# Substitutions in a minibinder against a GmrSD domain protein

The target is the GmrSD restriction endonucleases C-terminal domain-containing protein from Mycobacteriaceae.

Target sequence: MSRRRLARWTPVLAAAIGAVAWLHPGLAHDAGPSAFGTAQPAAVAAADIATLLGQVRVIDELPHVTGYQRGCGKDQACTFGPAWNDPLDRTGCDTRNRVLRNALQNVTYKPGTPDCKVTSGVLDPDPYTGQRIPFSSNGIQIDHRYPLARAYAAGAAQWDQQRRQIFANDLDELVAVSGPANRAKSDSGLDEWLPSFQPCTYIQRYLAVAVKYQLPITTAEQKTATATCSAASAPAAA

Starting binder sequence: VLYSPFSGDMGDDDERMWRSMTPPEQFEFLQPRLQAAMQSGDERKMRKYRRALRRFLLDAAEQGISLFQ

Computed backbone of the complex, before any changes:
Amino acid sequence: MSRRRLARWTPVLAAAIGAVAWLHPGLAHDAGPSAFGTAQPAAVAAADIATLLGQVRVIDELPHVTGYQRGCGKDQACTFGPAWNDPLDRTGCDTRNRVLRNALQNVTYKPGTPDCKVTSGVLDPDPYTGQRIPFSSNGIQIDHRYPLARAYAAGAAQWDQQRRQIFANDLDELVAVSGPANRAKSDSGLDEWLPSFQPCTYIQRYLAVAVKYQLPITTAEQKTATATCSAASAPAAA
Amino acid sequence: VLYSPFSGDMGDDDERMWRSMTPPEQFEFLQPRLQAAMQSGDERKMRKYRRALRRFLLDAAEQGISLFQ
Repeated sequence: MSRRRLARWTPVLAAAIGAVAWLHPGLAHDAGPSAFGTAQPAAVAAADIATLLGQVRVIDELPHVTGYQRGCGKDQACTFGPAWNDPLDRTGCDTRNRVLRNALQNVTYKPGTPDCKVTSGVLDPDPYTGQRIPFSSNGIQIDHRYPLARAYAAGAAQWDQQRRQIFANDLDELVAVSGPANRAKSDSGLDEWLPSFQPCTYIQRYLAVAVKYQLPITTAEQKTATATCSAASAPAAA
Repeated sequence: VLYSPFSGDMGDDDERMWRSMTPPEQFEFLQPRLQAAMQSGDERKMRKYRRALRRFLLDAAEQGISLFQ
């Protein structure tokens, strides 16, 4: 596929405008960040994780950072802003419902909401357990792949509040999953919890978020990701 | 405010449940989970609950909060 821009004879391009125009010189090339998997899914997934591991910052351990508080009530820090309130949203649909409508099959909506308030559907498969979970079971939660408390300690404490709120509402960070599995995960890093279903998909998404927001992982997380997602090509130890 | 192990959950009531506990109750939530992980030899859970308990105890000490009443 050609990425050639129009080959006008000119001196070195002013790359400063290329931040916007890169597309255009090449407009349509980059449809989305999930362009992983131009080869066989498993091989691409492994190569994709290796690339992400080369890009992510690594630290020895999470620092101890105080001041994290999700609550937005009186005298609460509201460190990631009001829940499900995306500062970048232009649709008027809250973030929880946007995640659900993208994740659920056979979705129905509350009448009089413009395809926003989800009333039914099914999560199949649940990304964490592989199970089928009806929306009516109340067994579906929205998880932050890179846990918010972990992000706060790892660097988000230094962000302004708007950036923290954007992060907390980013659809790349959010996933609809089993409530019991999400509860077991809690604020765990990769070395403390992995899903029972497709753990390397989970690791890839976690690392992608870490790279996107320039958040680090720990050396223990790096070791776990490497051991878990390259094990298929590793000889048996012995 | 003290460390919460449920901070990754944005819409569920686990954080609210945690915050409804007194600090001694929060400690009694974490300590038995670490003990069970040690007894079972579950290294992932041991790392998780050691980190959680250490973070909780440091927060309590920094804030002058008693865990024994």

All structures and binding effects described here are computed predictions rather than laboratory measurements.

## Step 1: S4A, D9E, M10I

When S4A, D9E and M10I are applied, contact with the target should weaken sharply. In the binder's N-terminal loop, Met10 originally packs against target Arg70 and Ala83, while Ser4 and Asp9 only graze the surface. The variant sits in a different pose, where none of the three holds a steady contact. Branched isoleucine may fit methionine's place poorly, but its effect is not isolated. The starting design remains the reference, meaning the best design so far.

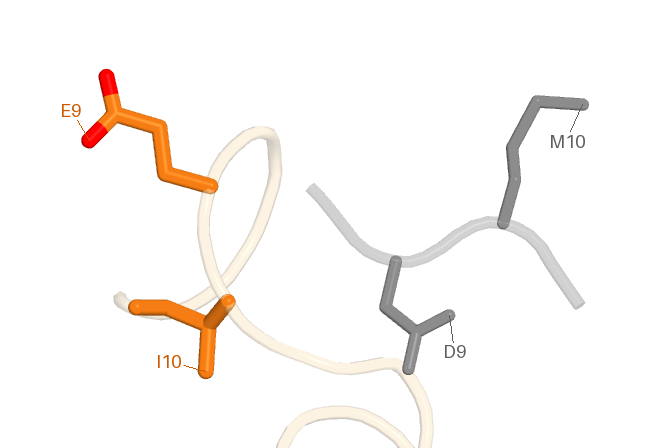
D9E and M10I, with the old binder laid onto the new pose, old side chains gray and new ones orange; no target residue (blue in close-ups) is near enough to draw. Dashes in these pictures mark polar contacts in a single prediction; the description keeps to bonds found in a majority of the models.

## Step 2: R47Q, K48R, E62D

The variant with R47Q, K48R and E62D gives a large predicted loss of affinity and is dropped. All three sites lie in the binder's third helix. Arg47 forms a salt bridge and a backbone hydrogen bond with target Asp191, which neutral Gln47 merely brushes. Arg48 keeps the lysine's contacts with target Ala184 and Glu192 but loses its hydrogen bond to Ser186. Asp62 still bonds to target His64, so the first two substitutions are the likelier causes.

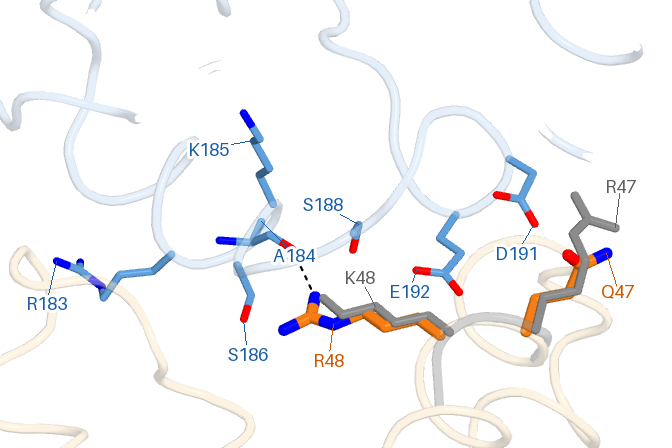
K48R and R47Q beside target Ala184, Ser186, Asp191 and Glu192.

## Step 3: S7E, D13E

In terms of binding the target, S7E with D13E presumably makes the binder far inferior to the reference. Binder Ser7, in the loop, lies against target Tyr68 and hydrogen-bonds to it through its own backbone. Asp13, in the first helix, has no steady contact. The variant cannot be placed reliably, so there are no new contacts to explain the result, and it is set aside.

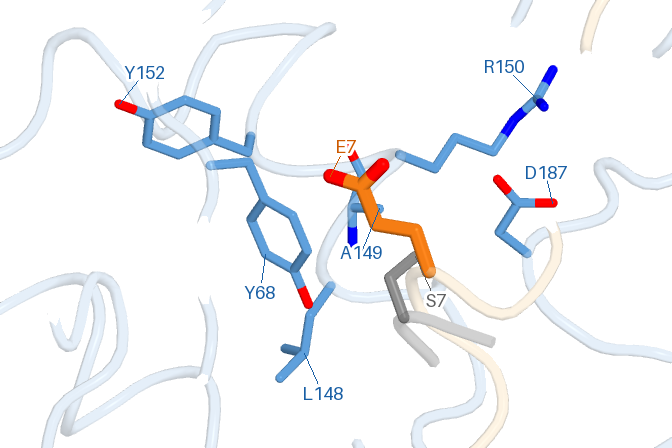
S7E, with the variant laid onto the earlier pose, near target Tyr68, Leu148, Ala149 and Asp187.

## Step 4: F6S, L58G, D59A

Predicted affinity after F6S, L58G and D59A stands far below that of the reference, which is kept. Binder Leu58 packs against target His64 and Asp59 hydrogen-bonds to it, whereas Phe6 only skims target Ser186. No dependable pose emerges for the variant. Glycine and alanine remove the side chains that engage the histidine, and glycine may also loosen the third helix.

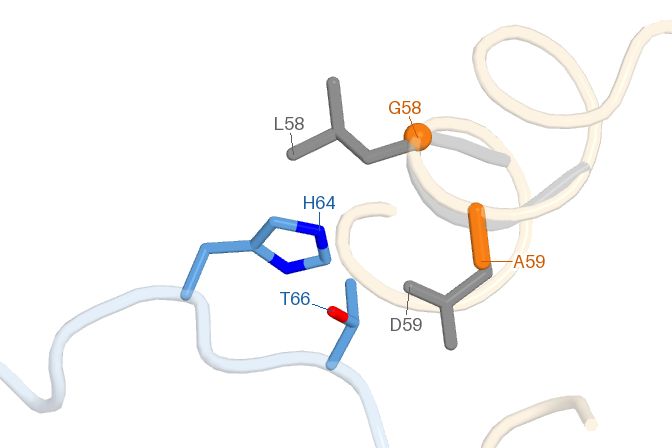
L58G and D59A, with the variant laid onto the earlier pose, beside target His64 and Thr66.

## Step 5: R44F, E62D

When introduced into this binder, R44F and E62D are predicted to improve binding. Arg44, in the third helix, packs against target Glu192 and Leu194 without forming a salt bridge. Phe44 keeps those contacts and extends them to Asp191, Trp193 and Thr224, suggesting that this partly hydrophobic patch suits an aromatic ring. Asp62 preserves the hydrogen bond to target His64, so Phe44 is the more plausible contributor. Both substitutions enter the reference.

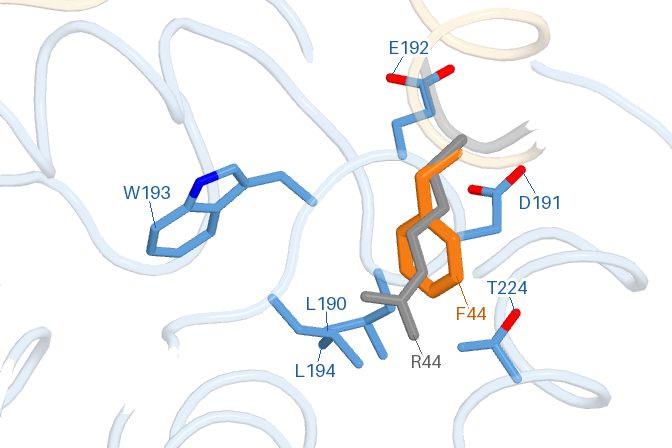
R44F among target Asp191, Glu192, Trp193, Leu194 and Thr224.

## Step 6: D12S, K45R, R47E

Introduced into the reference, D12S, K45R and R47E produce a large computed loss in binding and are discarded. Binder Asp12 and Lys45 only lightly touch target Gln141 and Glu192, respectively, but Arg47 pairs with Asp191. A glutamate there would face a like charge, which probably contributes to the loss. The binder adopts another pose, with no steady contact from any of the three positions.

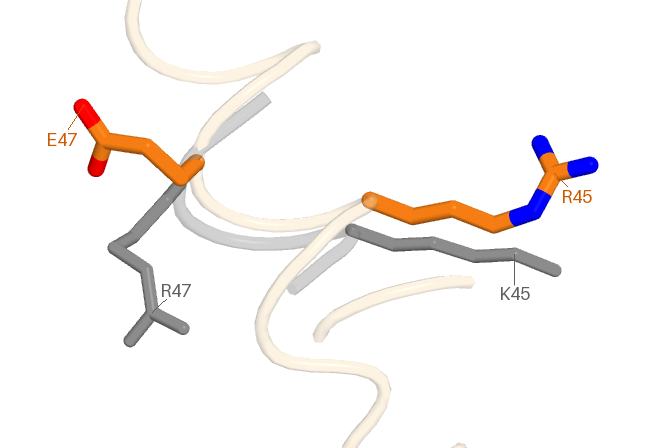
R47E and K45R, with the old binder laid onto the new pose and no target residue near enough to draw.

## Step 7: V1A, P5L, D59V

With V1A, P5L and D59V applied, contact with the target should weaken greatly, so the reference stays. Ala1 loses the valine's packing against target Gln69. The backbone of Pro5 hydrogen-bonds to target Ser186 and Asp187, whereas Leu5 only grazes Asp187, perhaps because proline's rigidity had shaped the loop. Val59 rests on target His64 but cannot hydrogen-bond through its side chain. As the pose shifts, binder Asp62 loses His64 and Tyr3 stops packing on Asp187. Binder Asp9 gains a salt bridge to target Arg70 but also nears the like-charged Asp143.

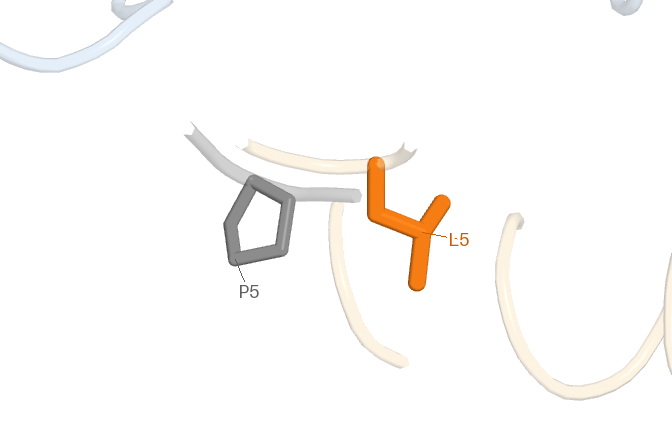
P5L, with the old binder laid onto the new pose and no target residue near enough to draw.

## Step 8: Y3Q, D14Q, Y49W

The variant with Y3Q, D14Q and Y49W gives a predicted gain in affinity and becomes the reference. Binder Tyr3 packs against and hydrogen-bonds to target Asp187, whereas Gln3 lies against Tyr68. Binder Arg55 now forms a salt bridge with Asp187, and Arg51 bonds to its backbone, so removing the tyrosine may give the arginines better access. Gln14 still packs against target Arg183, although the salt bridge is gone. Neither residue at position 49 makes steady target contact. No single substitution can be given the credit.

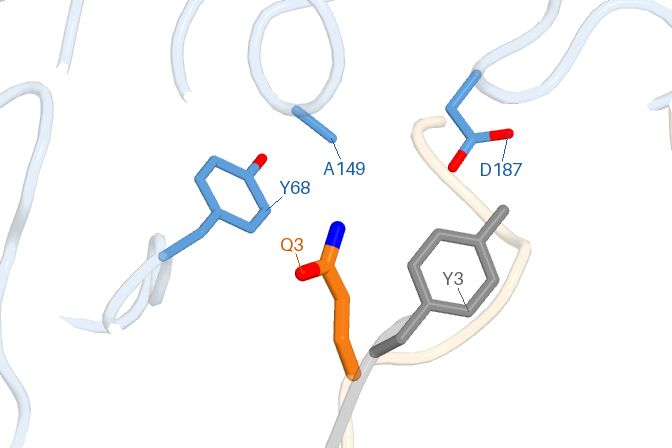
Y3Q near target Tyr68, Ala149 and Asp187.

## Step 9: S7E, D9E

For binding the target, S7E with D9E presumably leaves the binder inferior to the reference, and the pair is not kept. In the current reference, binder Ser7 packs against target Ser186 and Asp187, while Asp9 has no steady partner. The variant takes a different pose in which neither glutamate holds a contact. Step 1 also combined D9E with a changed pose, hinting that the longer side chain is unwelcome at position 9.

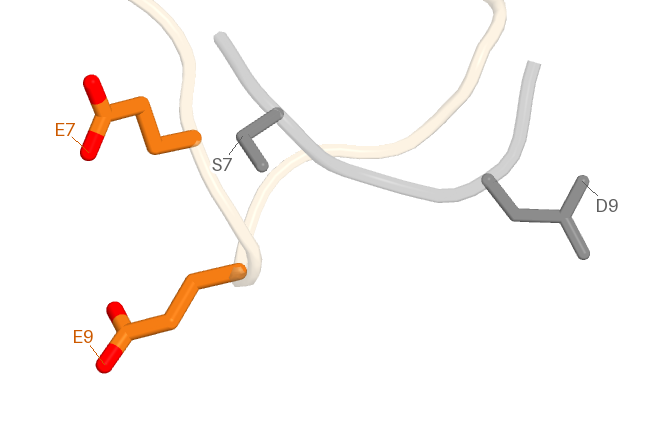
S7E and D9E, with the old binder laid onto the new pose and no target residue near enough to draw.

## Step 10: R47G, R51K, D62A

Modelled affinity after R47G, R51K and D62A stands far below that of the reference, which is retained. Binder Arg51 bridges target Asp187 and Glu192 despite the nearby positive charge of Arg150. Lysine keeps the charge but lacks the broad guanidinium group that can span both acids. Gly47 and Ala62 also remove the side chains that bond to target Asp191 and His64. With no trustworthy pose for the variant, these explanations remain inferences.

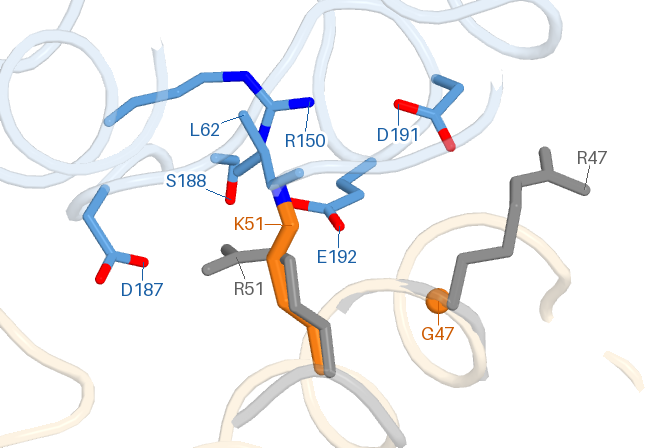
R51K and R47G, with the variant laid onto the earlier pose, near target Arg150, Asp187, Asp191 and Glu192.

## Step 11: Q3V, L58M

When introduced into this binder, Q3V and L58M are expected to impair binding, and neither is carried forward. Val3 loses the glutamine's packing against target Tyr68, possibly because it is too short to reach. Met58 lies against target His64 as leucine does. The visible loss is at position 3, although a cost from the more flexible methionine cannot be excluded.

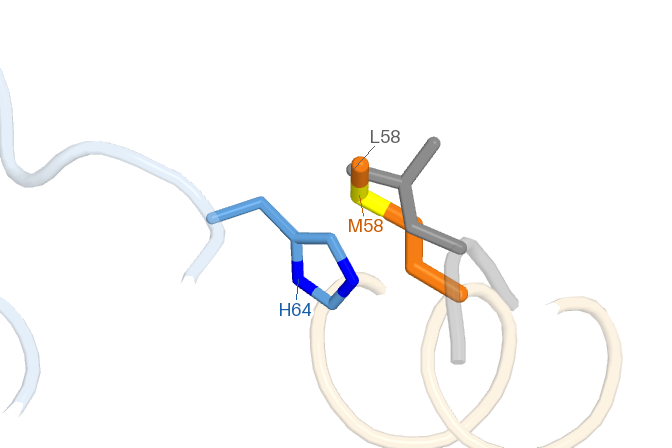
L58M beside target His64.

## Step 12: Q14L, F44W

Introduced into the reference, Q14L and F44W produce a predicted loss in binding and are dropped. Binder Leu14 still packs against target Arg183, and Trp44 touches the same target residues as Phe44, from Asp191 to Leu194 plus Thr224. The contacts do not explain the decline.

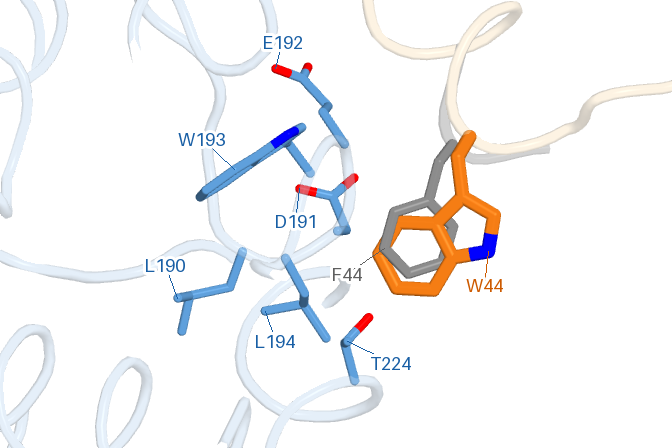
F44W among target Asp191, Glu192, Trp193, Leu194 and Thr224.

## Step 13: D12P, R51E

When D12P and R51E are applied, contact with the target should weaken severely. Binder Asp12 only brushes target Arg183, but R51E reverses the charge that pairs with target Asp187 and Glu192. Repulsion is a likely cause, and proline may also distort the end of the loop. The pose changes, leaving both new residues without steady contacts. The reference is unchanged.

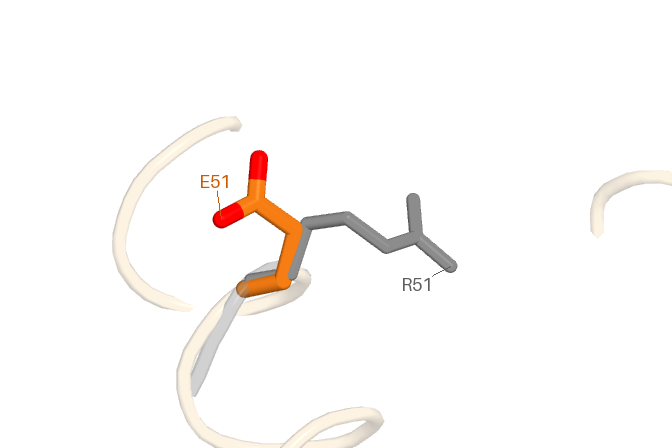
R51E, with the old binder laid onto the new pose and no target residue near enough to draw.

## Step 14: R51D, R54K, D59F

The variant with R51D, R54K and D59F gives a large predicted loss of affinity and is discarded. Binder position 51 again presents an acid where arginine bridged two target acids. Phe59 cannot supply the aspartate's hydrogen bond to target His64, while Arg54 had only a glancing contact with target Glu61. No reliable pose is obtained, so the contributions cannot be separated.

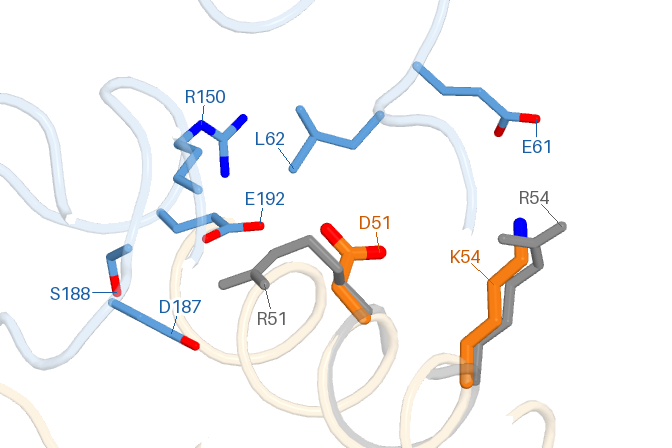
R51D and R54K, with the variant laid onto the earlier pose, near target Glu61, Arg150, Asp187 and Glu192.

## Step 15: S7E, M10A, R19E

In terms of binding the target, S7E, M10A and R19E presumably make the binder superior to the reference, and all three are kept. Glu7 retains the serine's packing against target Ser186 and Asp187, bonds to Ser186 through its own backbone, and reaches Pro147 and Leu148. It also hydrogen-bonds to the backbone of Leu148 and Ala149, at the start of a target helix, where exposed amides typically suit a carboxylate.

Ala10 packs against target Trp84, whereas Met10 had no steady contact in the preceding reference. Binder Asp9 gains hydrogen bonds to target Gln141 and Ile142. Glu19, replacing an arginine without steady contact, only grazes target Gln76. Because S7E accompanied predicted losses in steps 3 and 9, any benefit seems to depend on context. The small Ala10 may let the loop settle closer, though no variant isolates this.

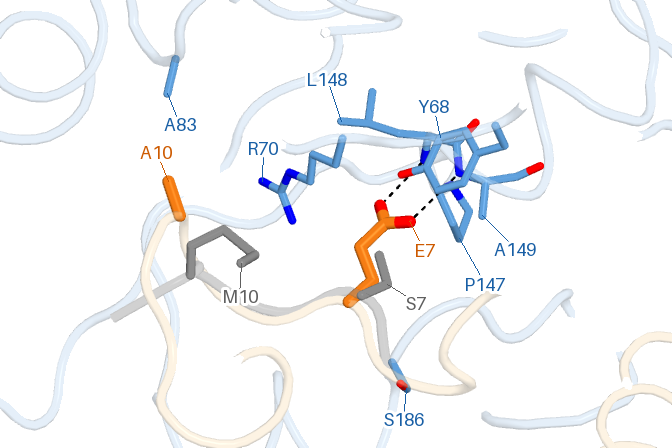
S7E and M10A near target Arg70, Pro147, Leu148, Ala149 and Ser186.

## The resulting design

The best design overall comes from step 15 and carries Y3Q, S7E, M10A, D14Q, R19E, R44F, Y49W and E62D. It is predicted to bind far better than the start, with a confidently modelled interface.

Final sequence: VLQSPFEGDAGDDQERMWESMTPPEQFEFLQPRLQAAMQSGDEFKMRKWRRALRRFLLDAADQGISLFQ

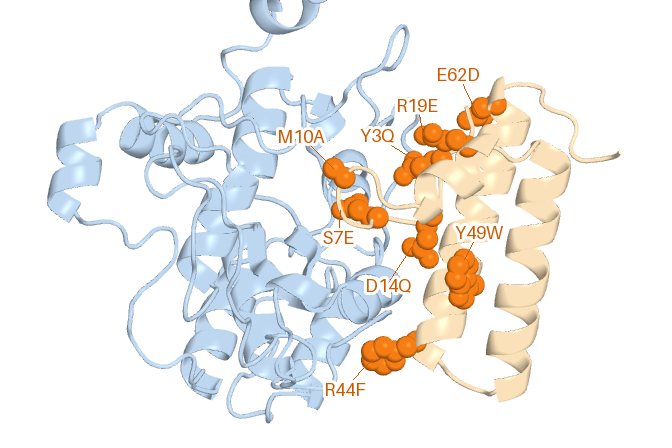
The whole final complex, with the target pale blue, the binder pale orange and side chains that differ from the start as orange spheres.

## What the predictions favor for this target

The predictions favor positive charge along the binder's third helix, facing the target's acidic loop: Arg47 at Asp191, Arg51 between Asp187 and Glu192, and Arg55 at Asp187. Nearby, Lys48 bonds to the backbone of target Ala184, and Phe44 covers the patch around Trp193 and Leu194. Farther along, binder Leu58, Asp59 and Asp62 meet target His64 with a mix of packing and hydrogen bonds.

In the binder's loop, they favor Gln3 against target Tyr68, Pro5 at Ser186, and Glu7 at the backbone of Leu148 and Ala149, together with a small Ala10 against Trp84. In the final model, binder Asp9 and Asp12 pair with target Arg96 and Arg183, respectively, and both bond to Gln141.

The changes to avoid are replacing Arg47 or Arg51, especially with acids, putting a nonpolar residue at position 59, and lengthening Asp9. Extra bulk at position 44 shows no predicted advantage. Each was tried only alongside other substitutions, so these preferences are inferred from combinations.